An arginine on a β-strand stood out at the binding site of the target, an XRE family transcriptional regulator from Parafrankia sp. EUN1f. Nearby lay valines, leucines and acidic residues. All structures and binding effects described here were computed, and none was measured.

Target sequence: MMAVMASTTVRVDGTEIRRRRIWLRYPQREMAAKIGMDQGYLSRLECGRRDRVSVQMLARIEAHLGRLDEPASTPRPSIPVESS

Starting nanobody (VHH) sequence: QVQLVESGGGLVQTGGSLRLSCAASGRTSGISTMGWFRQAPGKEREFVSSILSIGGRTFYANSVKGRFTISRDNAKNTVYLQMNSLKAEDTAVYYCAASDELILYGSKESDYDYWGQGTQVTVSS

Predicted structure:
């Protein structure tokens, strides 16, 4: 019998993830595939219905979007209304 | 179940330095994020800095980057805010805050479960 251990998770700001992905013109489906996340989960993360990722998944997100602790280092246009 | 006590506030000249301390007591083993907020008279309380218990990753408001440094002494359950190159705009009551969760860039008041009473920092020329 194998015990399932919960991985360490971190709360993240999905709004910032969305802003950076859109700024980079990175299609949501393509990013989800590259980081190994279900696209539906990425969509819920970006709209705020989910706010947790594993520490390992955070590292993959940051490899594609840059460190999320730099929220004002780049000029920030208003996030456009978009279809998900 | 967690008490936070700030110290180290005071009056300092523009360009000067202060070091704030926040000592945590009570049920501290669950604390995973600690941070500093500040509130100037007539303004909303704003995020200053935070630090994660795992990895020691730090976060700063843009207005204090390069001037303030947050650090943590896990053996003492104490967080520090070293404030250098102080400006008149840094005058505020500084609050220590803590959360039971790891929170990446925990800049919202609602991210934190426990709060200290605040310590006054006054920067004058």
């Amino acid at each position: 019998m194998m015990a399932v251990m919960a991985s360490t998770t971190v709360r993240v700001d999905g709004t910032e993830i969305r802003r950076r992905r859109i700024w980079l013109r990175y299609p949501q489906r393509e990013m989800a595939a590259k980081i190994g996340m279900d696209q539906g989960y990425l969509s819920r993360l970006e709209c705020g219905r989910r706010d947790r990722v594993s520490v390992q998944m955070l590292a993959r997100i940051e490899a594609h979007l840059g460190r999320l602790d730099e929220p004002a280092s780049t000029p920030r246009p208003s996030i456009p209304v978009e279809s998900s | 179940q967690v008490q936070l006590v700030e110290s180290g506030g005071g009056l300092v000249q523009t360009g000067g330095s202060l070091r704030l301390s926040c000592a945590a007591s009570g049920r501290t083993s669950g604390i995973s994020t600690m941070g500093w907020f500040r509130q100037a008279p007539g303004k909303e309380r704003e995020f200053v800095s935070s630090i994660l218990s795992i990895g020691g990753r730090t976060f700063y408001a843009n207005s204090v980057k390069g001037r303030f440094t947050i650090s943590r002494d896990n053996a003492k359950n104490t967080v520090y805010l070293q404030m250098n190159s102080l400006k008149a705009e840094d005058t505020a009551v500084y609050y220590c805050a803590a959360s039971d969760e790891l929170i990446l860039y925990g800049s919202k008041e609602s991210d934190y479960d426990y709060w200290g009473q605040g310590t006054q920092v006054t920067v004058s020329s």

Numbering was sequential along each chain. In the binder's CDR3, L102 and L104 formed backbone hydrogen bonds with that arginine, target R11, while I103 lay against it and E101 and D111 formed salt bridges to it. From CDR2, binder R57 paired with target E62 and D69. Each step altered the binder and was compared with the baseline, the best design up to that point.

Step 1 tested L104P+Y105E. L104 had nestled among target V12, L58 and L68, and Y105 had rested on target P71. The modelled interaction became much weaker, and the baseline stood. No reliable pose emerged, possibly because proline lacks the backbone NH used in strand-like pairing, or because glutamate brought negative charge near target D69.

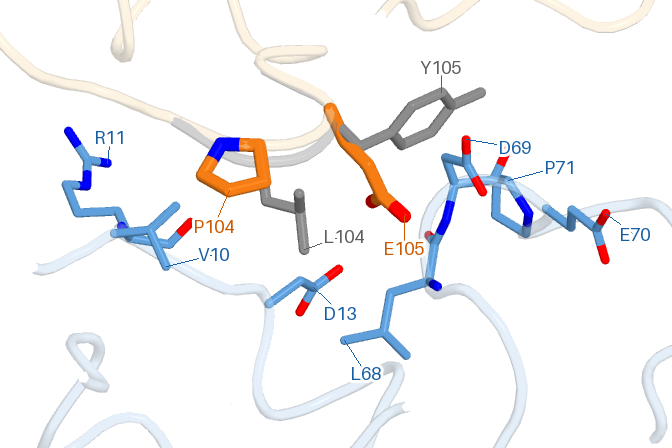
L104P+Y105E overlaid on the earlier pose, with old side chains in gray, new ones in orange and target residues, including R11, L68, D69 and P71, in blue. Only one of the repeated predictions is pictured each time, with dashes for its possible hydrogen bonds; the description keeps to bonds found in a majority of the models.

Step 2, G55L+L102N, replaced a glycine with no stable contact and a leucine touching target V10. The pair was predicted to be helpful and entered the baseline. L55 reached target V55, while N102 kept the leucine's contacts and added a hydrogen bond to the backbone of target T9. Either addition could have explained the gain.

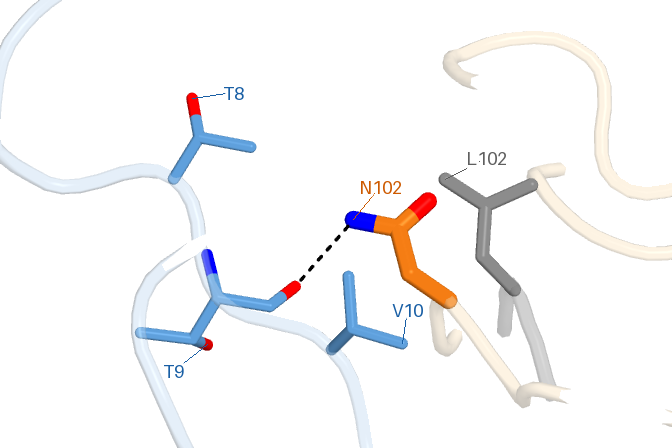
L102N beside target T8, T9 and V10.

Step 3 introduced G30S+Y105K. G30, in CDR1, had no regular partner, and Y105 lay on target P71. The modelled interaction grew much stronger, and both substitutions were kept. S30 remained unengaged, K105 settled against target D69, and binder F59 loosened from that aspartate. Lysine probably suited the acidic neighbour, although no salt bridge appeared and its effect was not isolated.

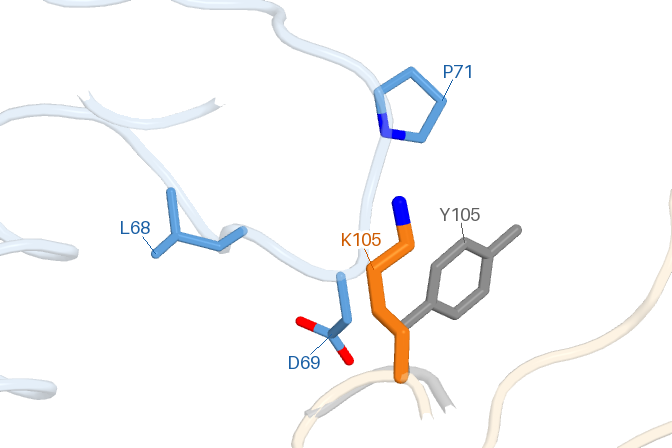
Y105K with target L68, D69 and P71.

In step 4, G56D+F59Y changed a glycine without lasting contacts and a phenylalanine that grazed target D69. The pair was predicted to be harmless but offered no gain, so it was not adopted. D56 found no partner, and Y59 remained just as marginal.

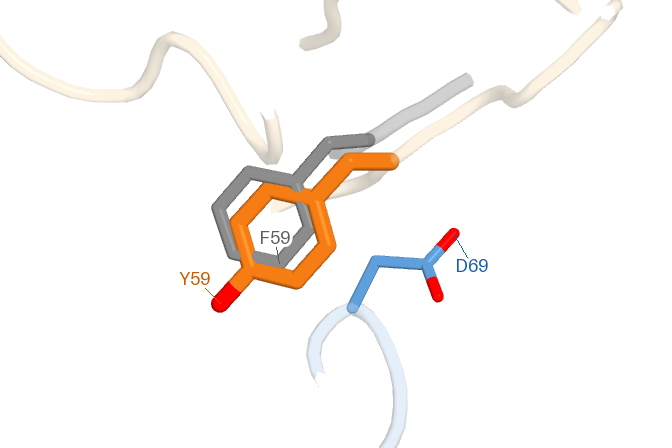
F59Y near target D69.

Step 5, S32G+F59P, altered the same phenylalanine and a CDR1 serine that made no consistent contact. The modelled interaction strengthened, making this the baseline. P59 sat against target D69, while G32 stayed unengaged. Closer packing or altered loop flexibility may have contributed.

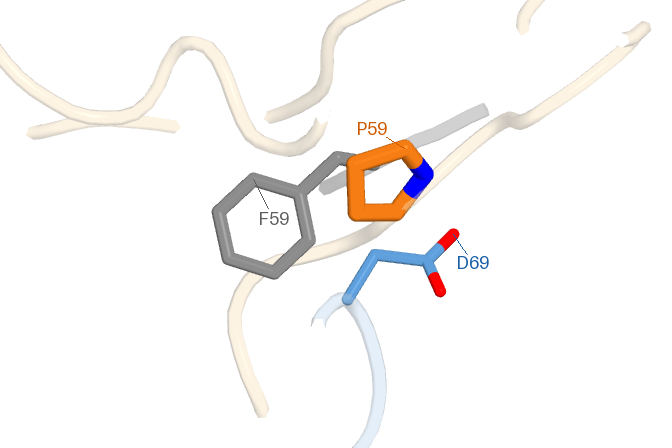
F59P next to target D69.

Step 6 applied I103E+L104D to the residues lying on target R11 and on the hydrophobic patch of target V12, L58 and L68. Predicted to be very harmful, the pair was dropped. The binder could not be placed with confidence, plausibly because burying a carboxylate among nonpolar side chains is costly.

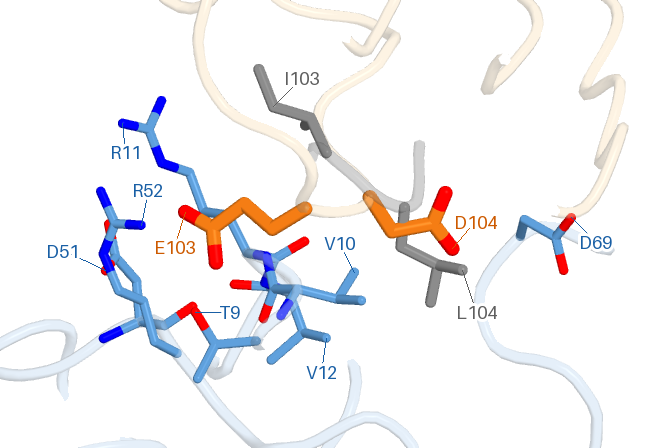
I103E+L104D superimposed on the earlier pose, near target V10, R11, V12 and D69.

Step 7 tried L55F+I103L. By then L55 only brushed target V10, V55 and L58, while I103 lay along target R11. The modelled interaction weakened, and the baseline held. F55 packed more fully and L103 still met target R11, but binder E101 lost its salt bridge to that arginine, which may have outweighed the added packing.

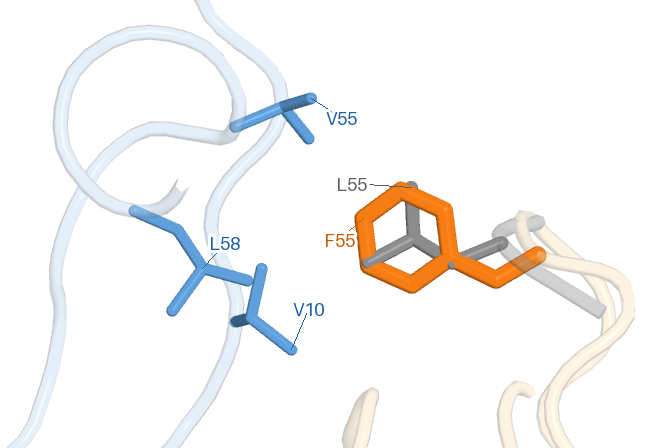
L55F with target V10, V55 and L58.

In step 8, P59K+L104Y replaced the proline on target D69 and the leucine in the hydrophobic patch. A much weaker modelled interaction ruled the pair out. Y104 spread further, hydrogen bonding to target E62 and the backbone of target L68. However, K59 hardly reached target D69, and binder R57 lost its packing there. The bulky tyrosine may have disturbed this acidic region.

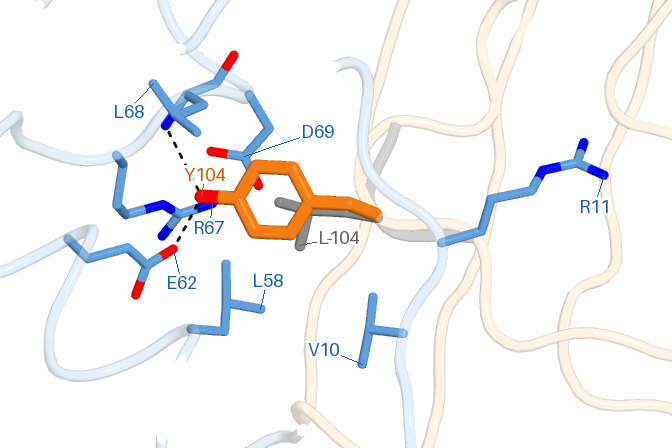
L104Y amid target V10, L58, E62, L68 and D69.

Step 9, L55F+R57Q, changed the lightly engaged leucine and the arginine that bridged target E62 and D69 while lying against the like-charged target R67. It was predicted to be very harmful and was discarded. F55 met target V55 and L58, and Q57 hydrogen bonded to target R67. Neither apparently made up for the lost salt bridges.

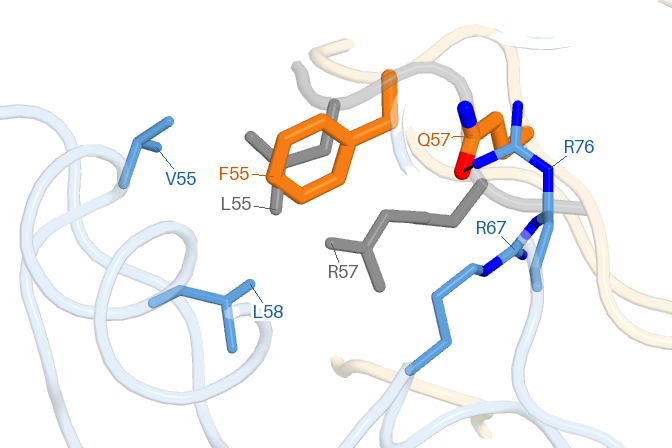
L55F+R57Q near target V55, L58 and R67, with the old binder overlaid on the new pose.

Step 10 put aromatic rings at the contacts with target R11 and the hydrophobic patch, through I103F+L104F. The modelled interaction weakened sharply, leaving the baseline unchanged. F103 stayed on target R11 and F104 gained neighbours, but binder E101 lost its bridge to target R11, and binder P59 and K105 came away from target D69. The rings probably crowded the surrounding contacts.

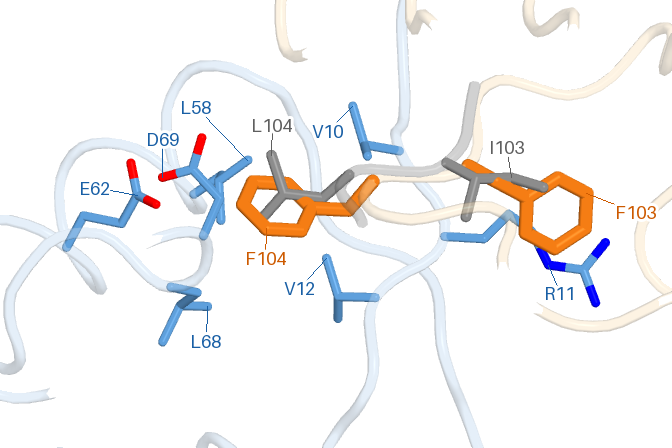
I103F+L104F with target R11, V12, L58, L68 and D69.

Step 11 was I54T+I103M. I54 had skimmed target T8, V10 and V55, and I103 had flanked target R11. The pair was predicted to be harmful and was not retained. T54 had no stable contact, M103 still touched target R11, and binder K105 left target D69. Losing light nonpolar contact or isoleucine's rigid shape at position 103 could have been responsible.

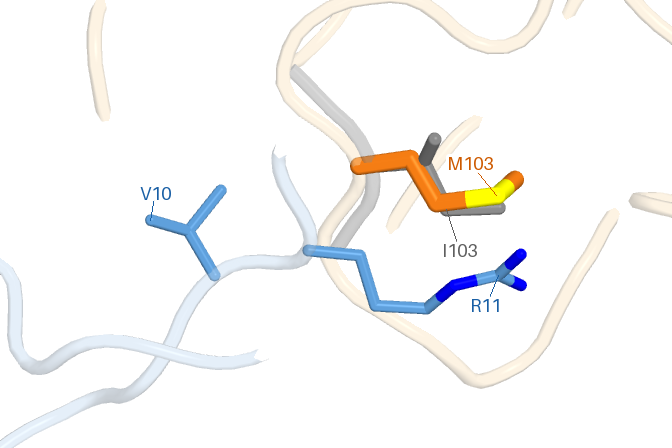
I103M beside target V10 and R11.

Step 12, P59F+N102A, replaced the proline against target D69 and the asparagine along target T9, V10 and R11. The modelled interaction was weaker than the baseline's, so neither was kept. F59 scarcely met target D69, and A102 retained only the backbone bond to target R11. Both losses were plausible causes.

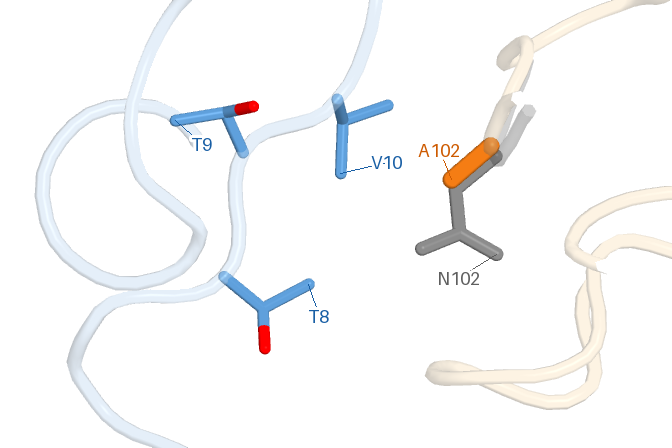
N102A alongside target T8, T9 and V10.

In step 13, R57N+P59F exchanged that proline again, along with the arginine paired with target E62 and D69. The predicted harm was large, and the baseline remained. N57 offered only a hydrogen bond to target D69, F59 had no steady partner, and binder L104 traded target L58 for D69. A short, neutral amide seemed a poor replacement for arginine.

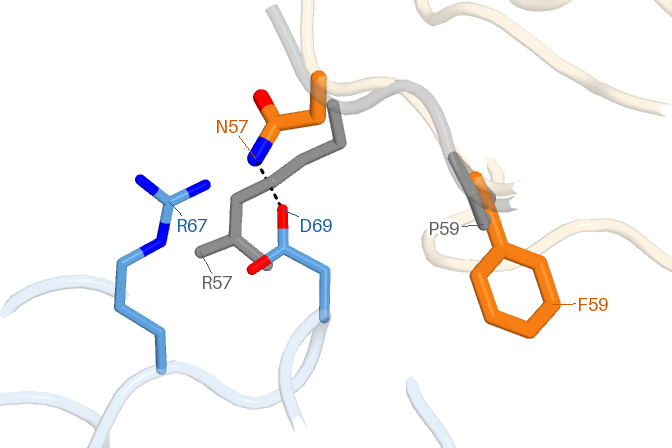
R57N+P59F near target R67 and D69, with the old binder placed on the new pose.

Step 14, I54S+I103A, shortened the peripheral isoleucine near target V55 and the one on target R11. The modelled interaction became far weaker, and the variant was set aside. S54 disengaged, and A103 only grazed target V10 and R11, suggesting that too much nonpolar surface had been removed.

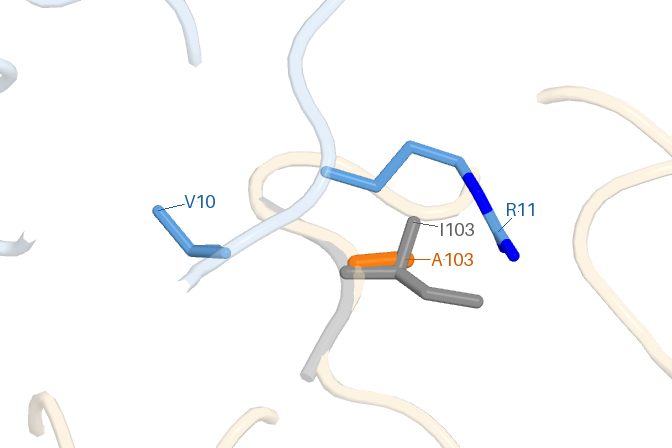
I103A with target V10 and R11.

Step 15 tested L55F+R57F, at the loose contact with target V55 and the salt bridges to target E62 and D69. It was predicted to be severely harmful and went no further. No dependable pose was obtained, though phenylalanine's inability to pair with acids was a likely factor.

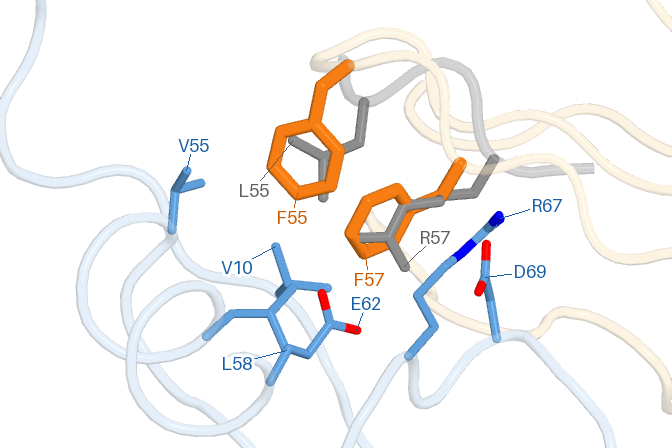
L55F+R57F with target V55, L58, E62, R67 and D69.

In step 16, E101W+I103G replaced the glutamate bridging target R11 and R52 and the isoleucine against target R11. The modelled interaction weakened greatly, and the baseline was retained. The pose was again uncertain, perhaps because target R11 had lost a charge partner and a packing surface at once.

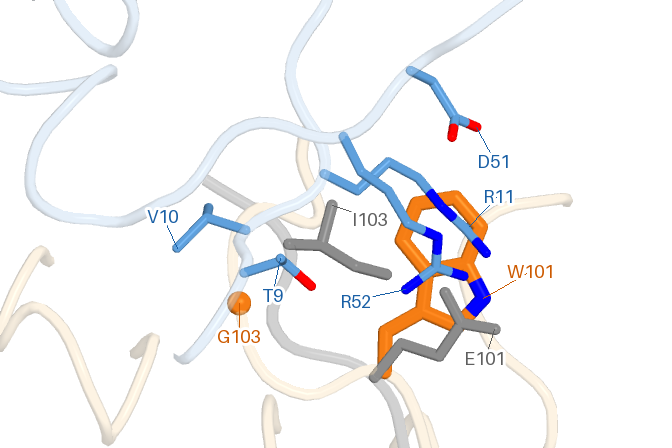
E101W+I103G laid over the earlier pose, near target V10, R11 and R52.

Step 17, L55I+R57K, preserved nonpolar character beside target V55 and positive charge at target E62 and D69. The pair was predicted to be very harmful and was rejected. I55 touched target V55, and K57 kept the salt bridges while losing the packing against target R67. These contacts did not explain so large a decline, though arginine's flat guanidinium group may have mattered.

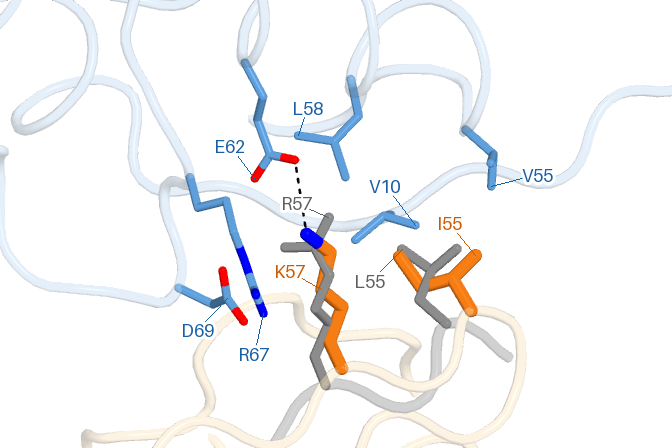
L55I+R57K among target V55, L58, E62, R67 and D69.

Step 18, N102E+L104M, changed the asparagine bonded to target T9 and the leucine in the hydrophobic patch. A much weaker modelled interaction left the baseline in place. M104 still covered the patch and also reached target V10 and D69, but E102 lost the bond to target T9. That loss, or the cost of ordering a flexible methionine, may have contributed.

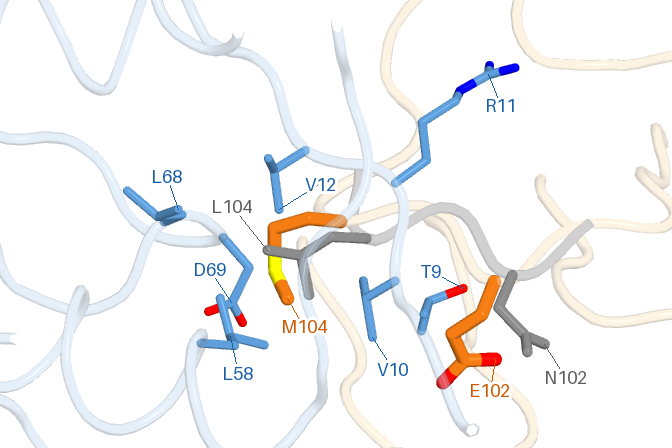
N102E+L104M with target T9, V10, V12, L58 and L68.

The best design came from step 5 and carried G30S+S32G+G55L+F59P+L102N+Y105K. Its interface was confidently predicted, and its modelled interaction was much stronger than the starting design's.

Final sequence: QVQLVESGGGLVQTGGSLRLSCAASGRTSSIGTMGWFRQAPGKEREFVSSILSILGRTPYANSVKGRFTISRDNAKNTVYLQMNSLKAEDTAVYYCAASDENILKGSKESDYDYWGQGTQVTVSS

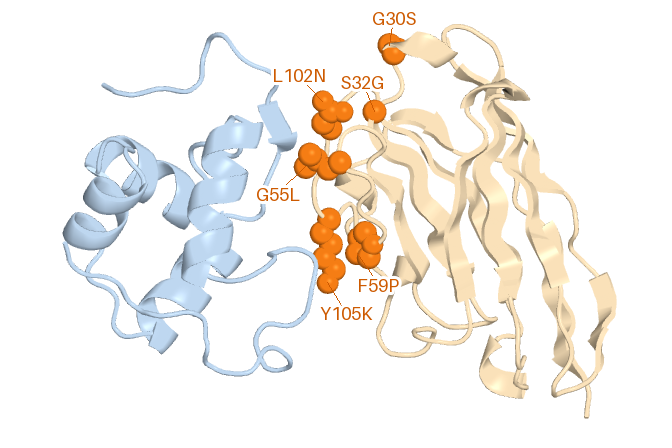
The final complex, with the target in pale blue, the binder in pale orange and side chains that differ from the start as orange spheres.

Overall, the predictions favored a CDR3 whose backbone paired with target R11, with acidic E101 and D111 matching that arginine's charge and I103 packed against it. They favored a compact leucine at binder position 104 for target V12, L58 and L68, and arginine at binder position 57 for target E62 and D69. Around this core, the preferred binder had asparagine at 102 to bond with the target's strand, leucine at 55, and proline at 59 and lysine at 105 against target D69. Because substitutions came in pairs, each individual preference remained an inference.

The predictions disfavored every variant that replaced binder R57, I103 or L104, even conservatively, as well as those that shortened I54 or removed E101. The choices to avoid were proline, charge or aromatic bulk at the hydrophobic patch, and extra packing gained at the expense of the salt bridges.